# Shaping an antibody against RNA polymerase subunit omega

The target is the omega subunit of DNA-directed RNA polymerase from Planctomycetota, or possibly one domain of it. The site combines a helical surface, a short strand and nearby loops. The starting antibody Fv lays its heavy CDR3 loop along that strand, with the light chain alongside.

Target sequence: MNYKSLDTLINQVGGPLRLTTLIISRARQLTKKAEPYIETEIDDPVEIAFAELMQNKIMLNDEEKK

Starting design: VH: QVQLVQSGAEVKKPGSSVKVSCKASGGTYSNLLISWVRQAPGQGLEWMGWIILGRGITNYAQKFQGRVIITADESSNTAYMELNSLKSEDTAVYYCAKNPQKYLDSFIVIFEFRLDIWGQGTMVTVSS VL: DIVLTQTPLSLPVSLGDQASISCRSSQSVVKYAGDSLLHWYLQKPGQSPKLLIYKASNRASGVPDRFSGSGSGTDFTLKISRVEAEDLGVYFCSQDDEYNRQTFGAGTKLELK

Co-folded model of the target and the binder:
Amino acid sequence: MNYKSLDTLINQVGGPLRLTTLIISRARQLTKKAEPYIETEIDDPVEIAFAELMQNKIMLNDEEKK
Amino acid sequence: QVQLVQSGAEVKKPGSSVKVSCKASGGTYSNLLISWVRQAPGQGLEWMGWIILGRGITNYAQKFQGRVIITADESSNTAYMELNSLKSEDTAVYYCAKNPQKYLDSFIVIFEFRLDIWGQGTMVTVSS
Amino acid sequence: DIVLTQTPLSLPVSLGDQASISCRSSQSVVKYAGDSLLHWYLQKPGQSPKLLIYKASNRASGVPDRFSGSGSGTDFTLKISRVEAEDLGVYFCSQDDEYNRQTFGAGTKLELK
């Protein structure tokens, strides 16, 4: 598994609080059996969420309310 | 709906560079995902790379690594593709295309990488 | 890297014929949530490509139901139940891998006999 550094992911999302929110929100969905948006054998929801972000599958939705 | 309008045709000499623009209009543009694809005359489609606007995250096809630079100006919702060290085989129509975004809830957007909206194309001719 | 091989490269038809186009991948196409990341585009003469089918079998908005896609793994098929004049052009399959890199097949030209 090829992970980016934490600083890289923080910059990708636009801040440490934004990264925490994204990962926690997505991990919660995955714990409730949402399908992963990556092809993976990983079982841990937090690891899946990070992998989804590293593969550019997810981002925080700043535009939902428009 | 989102519309993509590209800059006009260009004629270039070998060894020079070209920068094609792609302006998105008619939609919400935070984290917009734009891909670049080219088509030489009478040939098929060739993916060059993509950019996620806002954070400037890019991915380039290996064939173009080192020659292509994809950038964006978020304030004008414009993506750019610059191809350096042009050769005659770079003569092609260059397309930008938008990838769809999917929303799971109020917090998360999903990027999908199929190309659902295409610009009109920009002909770049490389000749001496 | 994944290579997509389309057959045939040229498909002459009469209007009203059924047409079938194959796309074979050198490796299993990535999938998530049960959906293979294989897509079909139509490029009519003088136009930009347009999305026709996405994730193997889903029709894009505005695409008539005479178009259907199927397949999984390495073998995918696009079918047109009754070819109309506006269906003529070049059909490309494409896939995106786990790093969101895209490749295209060489294209299949659907043309009148």
């Amino acid at each position: 598994m090829n992970y980016k550094s934490l600083d890289t992911l923080i910059n990708q999302v636009g801040g440490p609080l934004r990264l925490t929110t994204l990962i926690i929100s997505r991990a919660r969905q995955l714990t409730k059996k949402a399908e992963p948006y990556i092809e993976t054998e990983i079982d841990d929801p937090v690891e899946i969420a990070f992998a989804e972000l590293m593969q550019n599958k997810i981002m925080l939705n700043d535009e939902e309310k428009k | 709906q989102v519309q993509l309008v590209q800059s006009g045709a260009e004629v270039k000499k070998p060894g020079s560079s070209v920068k094609v623009s792609c302006k998105a209009s008619g939609g919400t543009y935070s984290n917009l995902l734009i891909s670049w694809v080219r088509q030489a005359p009478g040939q098929g489609l060739e993916w060059m790379g993509w950019i996620i606007l806002g954070r400037g995250i890019t991915n380039y096809a290996q064939k173009f690594q080192g020659r292509v630079i994809i950038t964006a100006d978020e304030s004008s919702n414009t993506a750019y593709m610059e191809l350096n060290s042009l050769k005659s085989e770079d003569t092609a129509v260059y397309y930008c295309a938008k990838n769809p975004q999917k929303y799971l809830d109020s917090f998360i957007v999903i990027f999908e990488f199929r190309l659902d909206i295409w610009g009109q194309g920009t002909m770049v001719t490389v000749s001496s | 890297d994944i290579v997509l091989t389309q057959t045939p490269l040229s498909l002459p038809v009469s209007l009203g014929d059924q047409a079938s186009i194959s796309c074979r991948s050198s490796q299993s196409v990535v999938k998530y949530a049960g959906d293979s990341l294989l897509h079909w585009y139509l490029q009519k003469p003088g136009q930009s490509p347009k999305l026709l089918i996405y994730k193997a079998s889903n029709r894009a908005s505005g695409v008539p139901d005479r178009f259907s896609g199927s397949g999984s793994g390495t073998d995918f098929t696009l079918k047109i139940s009754r070819v109309e004049a506006e269906d003529l052009g070049v059909y490309f399959c494409s896939q995106d891998d786990e790093y969101n890199r895209q490749t295209f097949g060489a294209g299949t030209k659907l043309e009148l006999k």

All structures and binding outcomes here come from computation, with nothing measured. Residues are numbered sequentially along each chain, and those marked heavy or light belong to the antibody. Each variant is built on, and compared with, the best design so far, called the working design.

## Heavy CDR3 and light CDR1

What happens with I to Y at heavy position 110 plus V to H at light position 30? The isoleucine rests against target Y37 and I58, while the valine grazes target E39.

Result: A large predicted loss. The complex cannot be modelled confidently, so contacts offer no explanation, and neither change can be singled out.

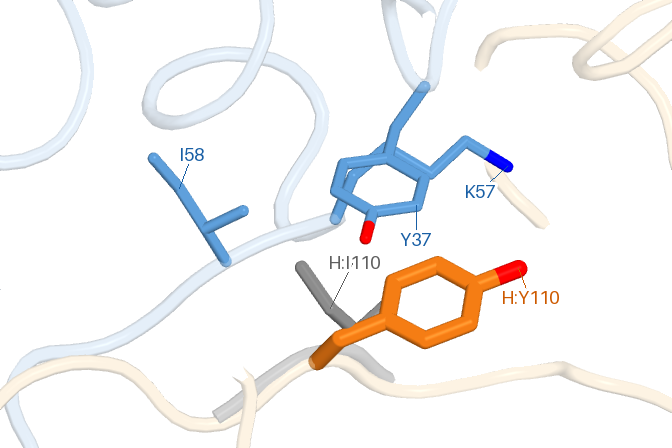
I to Y at heavy position 110 near target Y37, K57 and I58, with the old side chain gray, the new one orange and target residues blue. The close-ups each come from a single predicted structure, whose polar contacts are dashed; only those that persist from model to model count as bonds in the text.

How about A to L at light position 33 with L to S at light position 37? The alanine touches target E35, and the leucine has no consistent target contact.

Result: This variant ranks far worse. No reliable binding arrangement emerges, leaving the cause open.

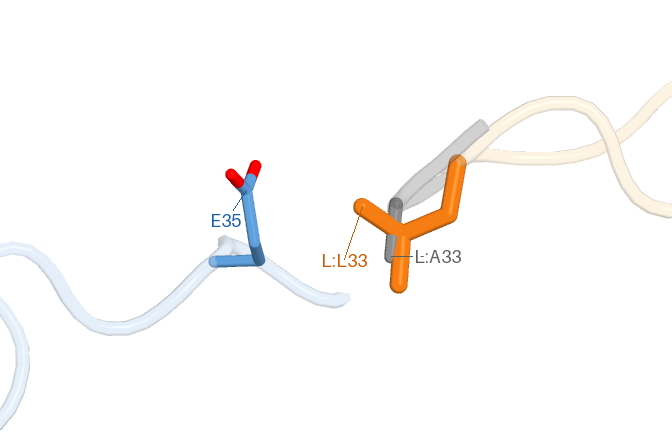
A to L at light position 33, beside target E35.

Light Y32 lies against target Y37 and I38. What does a larger ring do, with Y to W at position 32?

Result: Computed binding goes down. The tryptophan contacts target Y37 and K57 and hydrogen-bonds to the Y37 backbone, but loses I38. Its bulk may be awkward beside this loop.

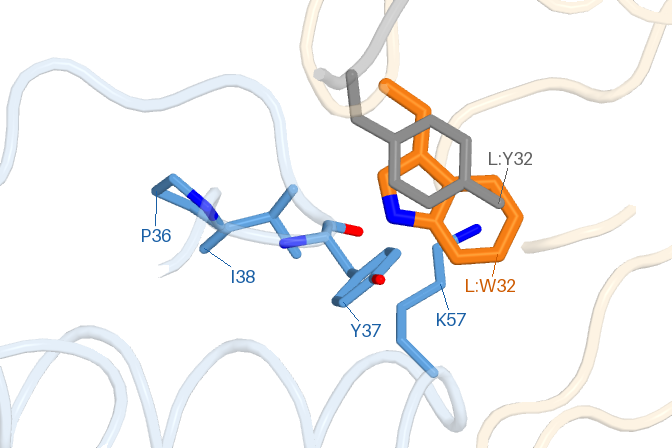
Y to W at light position 32, with target Y37, I38 and K57.

Heavy I108 nestles among target L22, S25 and R26 on a helix and I58 on the strand. How does I to F at position 108 fare?

Result: The variant is predicted to bind more weakly. Phenylalanine keeps those neighbours and adds target Q29 and L60, but probably crowds the space between helix and strand.

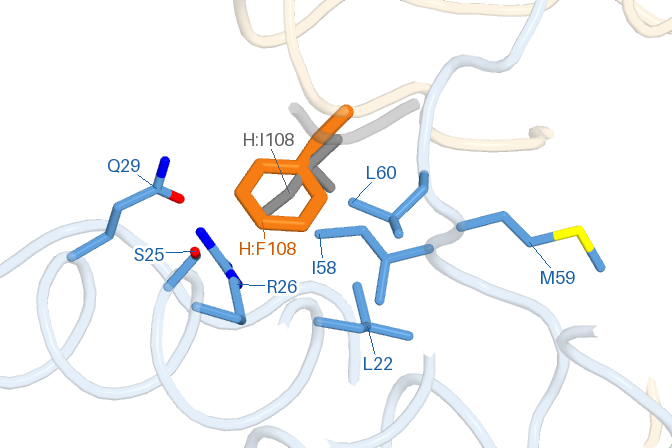
I to F at heavy position 108, among target L22, S25, R26, Q29, I58 and L60.

What about Y to S at light position 32, removing the ring that meets target Y37 and I38?

Result: Predicted binding is improved, and the change enters the working design. Serine still touches target Y37 and hydrogen-bonds to its backbone. Tryptophan makes such a bond too, so smaller size is the likelier advantage.

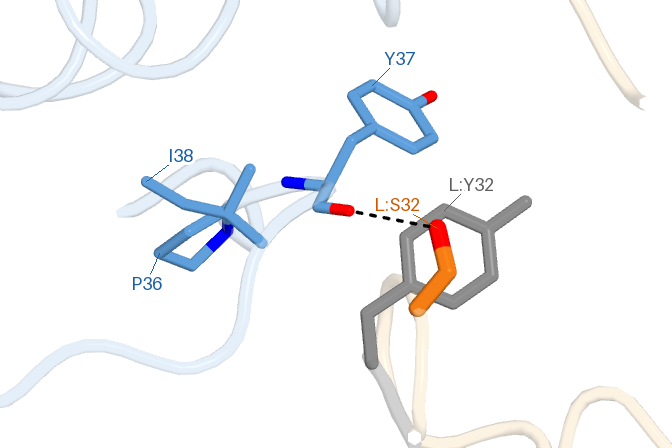
Y to S at light position 32, beside target P36, Y37 and I38.

## Along the target strand and its flanks

Heavy S30 brushes target D62 and E63, while heavy Y103 touches target N61 and hydrogen-bonds to E63. What follows from S to Q at position 30 with Y to F at position 103?

Result: Predicted binding is essentially unchanged, and neither change is kept. Glutamine lies against target E63, while phenylalanine retains N61 without the hydrogen bond. That bond may be dispensable, or the changes may offset each other.

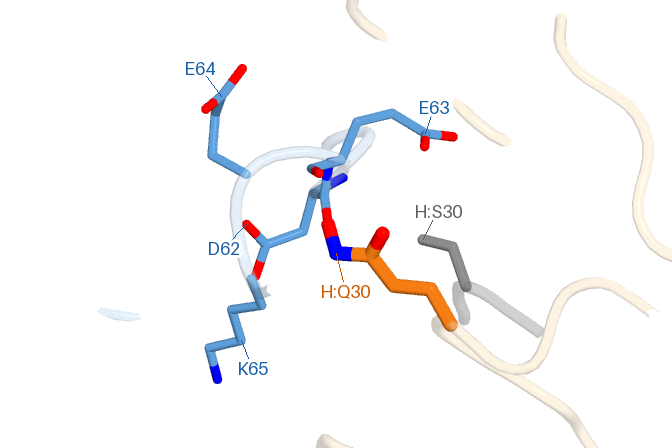
S to Q at heavy position 30, near target D62 and E63.

Heavy I108 sits between the target's helix and strand, and heavy F111 covers target M59 while pairing backbones with K57. What if both turn polar, through I to Q at position 108 and F to Q at position 111?

Result: Computed binding goes down sharply. Heavy Q108 hydrogen-bonds to target S25 but loses I58, while heavy Q111 keeps the backbone bond and target M59. Burying amides against greasy side chains is probably costly, though each change's share is unknown.

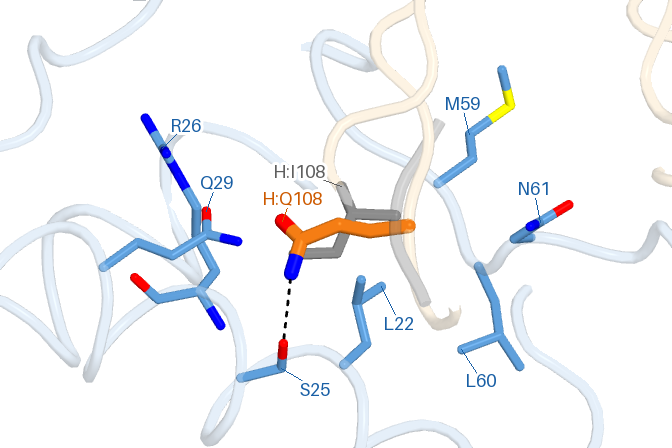
I to Q at heavy position 108, with target L22, S25 and R26.

Light N100 hydrogen-bonds to target K57 and the backbone of Q55. What is the effect of N to L at position 100?

Result: Predicted binding is greatly reduced. Leucine makes neither bond and only skims target N56, and heavy F111 loses its backbone bond to target K57. The asparagine's amide seems to secure this end of the strand pairing.

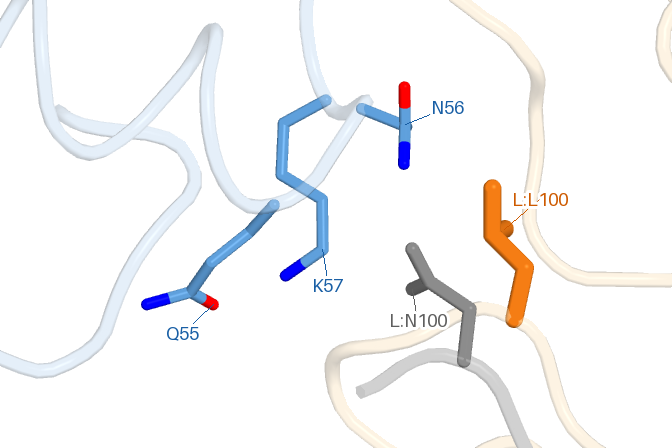
N to L at light position 100, beside target Q55, N56 and K57.

How does I to V at heavy position 108 play out, trimming one carbon from the side chain against target L22, S25, R26 and I58?

Result: A predicted gain, so valine joins the working design. It reaches the same target residues. Given the phenylalanine and glutamine variants, a compact, nonpolar side chain seems to fit most comfortably.

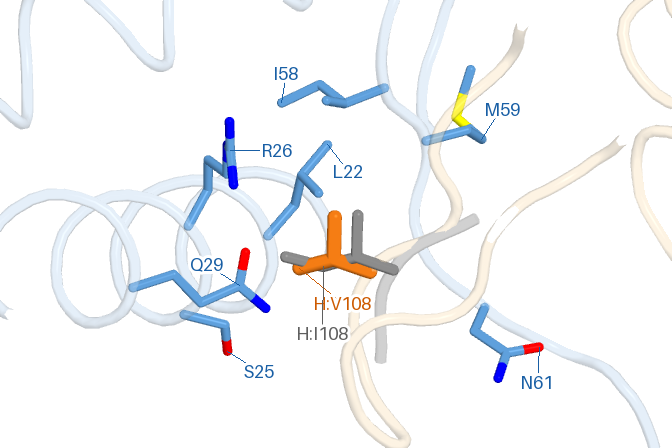
I to V at heavy position 108, among target L22, S25, R26 and I58.

## The target's loops

Heavy Y103 leans on target N61, near an acidic stretch. Does a positive charge matter, with Y to K at position 103?

Result: The variant ranks about the same and is set aside. Lysine keeps the contact with target N61 but forms no salt bridge, which may be why its charge adds nothing evident.

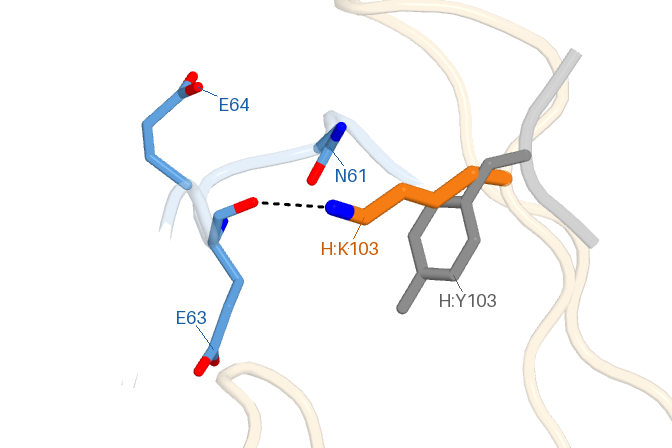
Y to K at heavy position 103, near target N61, E63 and E64.

Light S32 hydrogen-bonds to the backbone of target Y37. What comes of S to G at position 32?

Result: Computed binding holds steady, and serine stays. Glycine loses the bond and only grazes target P36 and Y37, suggesting that avoiding bulk matters more here than the bond does.

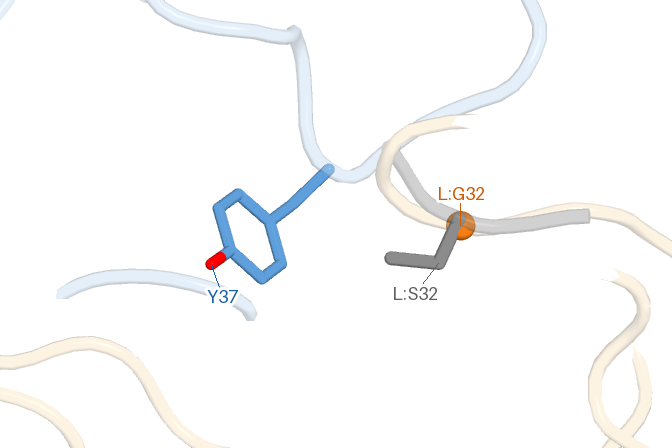
S to G at light position 32, beside target Y37.

What does Y to L at heavy position 103 do, replacing the ring against target N61 with a branched hydrocarbon?

Result: There is no clear predicted gain or loss, so tyrosine remains. Leucine also touches target N61, a contact that apparently accepts quite different side chains.

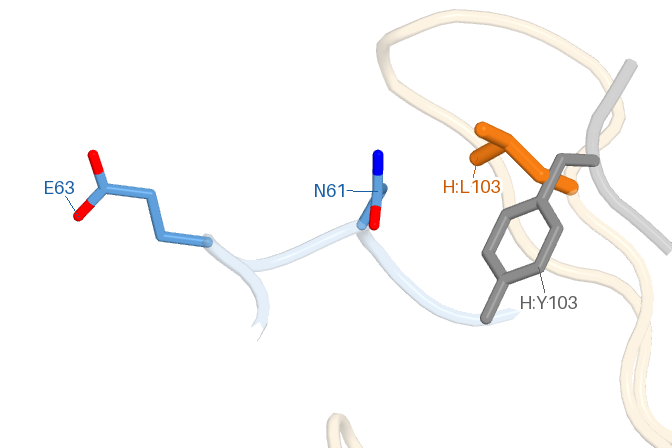
Y to L at heavy position 103, with target N61 and E63.

Light K31 rests against target E39. How does K to H at position 31 compare?

Result: Predicted binding is about level, and lysine is retained. Histidine keeps the contact and hydrogen-bonds to target E39 through both backbone and side chain. These bonds may merely replace ones made with water.

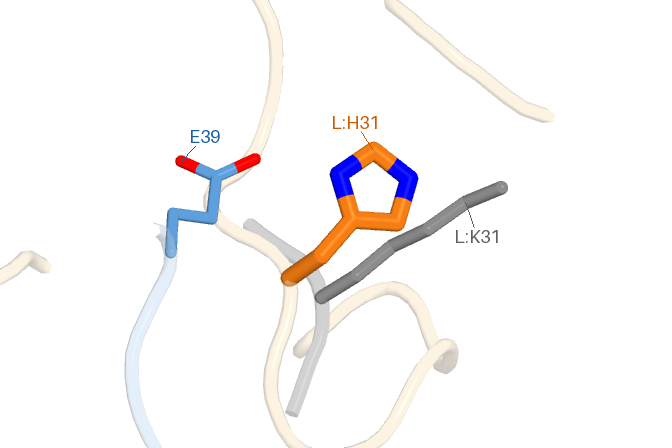
K to H at light position 31, beside target E39.

Heavy Y29 makes only glancing contact with target E63. What happens without its hydroxyl, through Y to F at position 29?

Result: The ranking hardly moves, and the working design stands. Phenylalanine is similarly peripheral, so the hydroxyl probably contributes little.

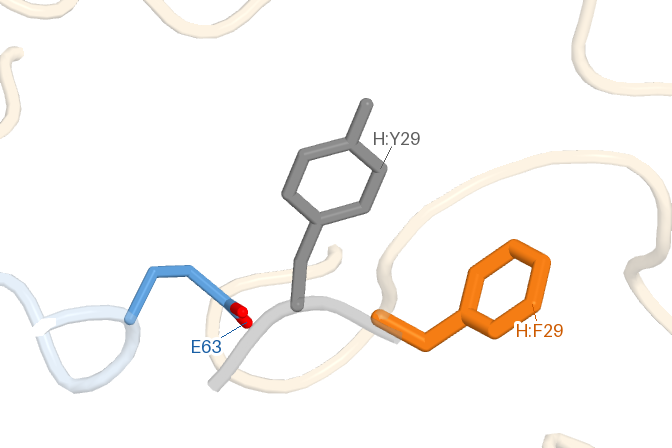
Y to F at heavy position 29, near target E63.

## The heavy chain around target N56 to M59

Heavy I110 touches target Y37, while heavy F111 lies on target I58 and M59 and pairs backbones with K57. What do I to V at position 110 and F to Y at position 111 do together?

Result: The variant is predicted to bind more tightly, and both changes carry forward. Valine keeps target Y37, and tyrosine keeps target M59 and the backbone bond. Among other shifts, heavy R55 gains contact with target M59 and a bond to the L60 backbone. The loop may settle more comfortably, but neither change can be credited alone.

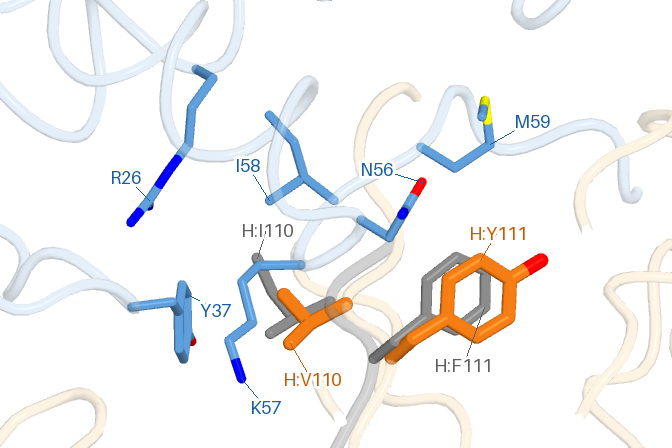
I to V at heavy position 110 and F to Y at heavy position 111, with target Y37, K57, I58 and M59.

Heavy W50, in CDR2, presses against target N56. Where does W to H at position 50 lead?

Result: It ranks worse, so tryptophan stays. Histidine makes no lasting target contact, probably because its smaller ring cannot span the gap.

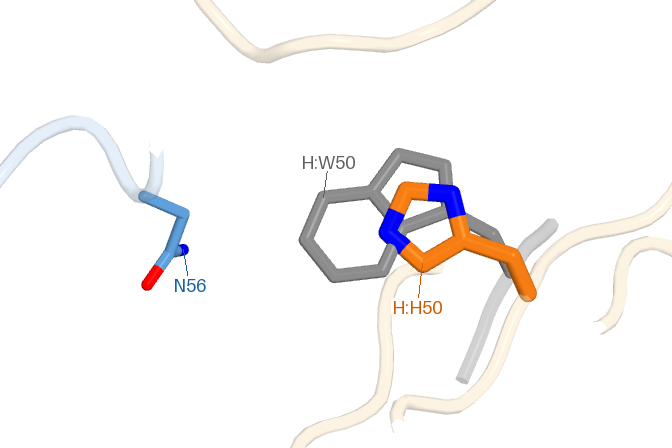
W to H at heavy position 50, beside target N56.

## What this target wants

The best design ranks far better than the start, with a confidently modelled interface. It carries Y to S at light position 32, I to V at heavy positions 108 and 110, and F to Y at heavy position 111.

Final design: VH: QVQLVQSGAEVKKPGSSVKVSCKASGGTYSNLLISWVRQAPGQGLEWMGWIILGRGITNYAQKFQGRVIITADESSNTAYMELNSLKSEDTAVYYCAKNPQKYLDSFVVVYEFRLDIWGQGTMVTVSS VL: DIVLTQTPLSLPVSLGDQASISCRSSQSVVKSAGDSLLHWYLQKPGQSPKLLIYKASNRASGVPDRFSGSGSGTDFTLKISRVEAEDLGVYFCSQDDEYNRQTFGAGTKLELK

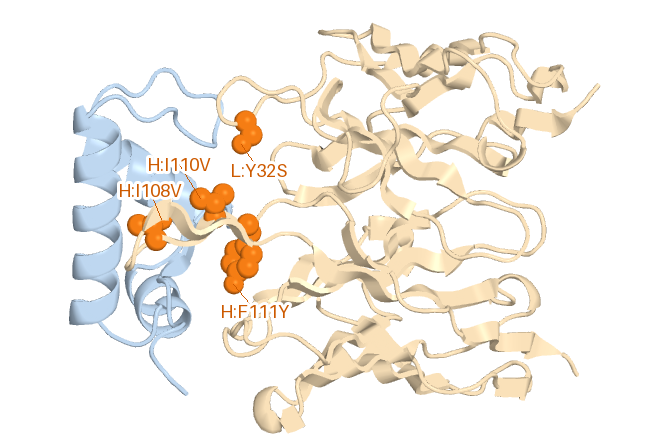
The final complex, with the target pale blue, the antibody pale orange and side chains that differ from the start as orange spheres.

The predictions favor a heavy CDR3 that runs along the target strand, with heavy positions 107, 109 and 111 making backbone hydrogen bonds to target N61, M59 and K57. They prefer compact, nonpolar valine at heavy 108, and valine at heavy 110 paired with tyrosine at heavy 111. Around this core they favor a small residue at light 32, hydrogen-bonding asparagine at light 100 and tryptophan's broad ring at heavy 50. Heavy 29, 30 and 103 and light 31 tolerate the changes tried.

The predictions argue against bulky rings at heavy 108 or light 32, a hydrophobic replacement at light 100, a smaller ring at heavy 50, and making heavy 108 and 111 polar together. In these models, a side chain that fits appears to count for more than one that adds contacts.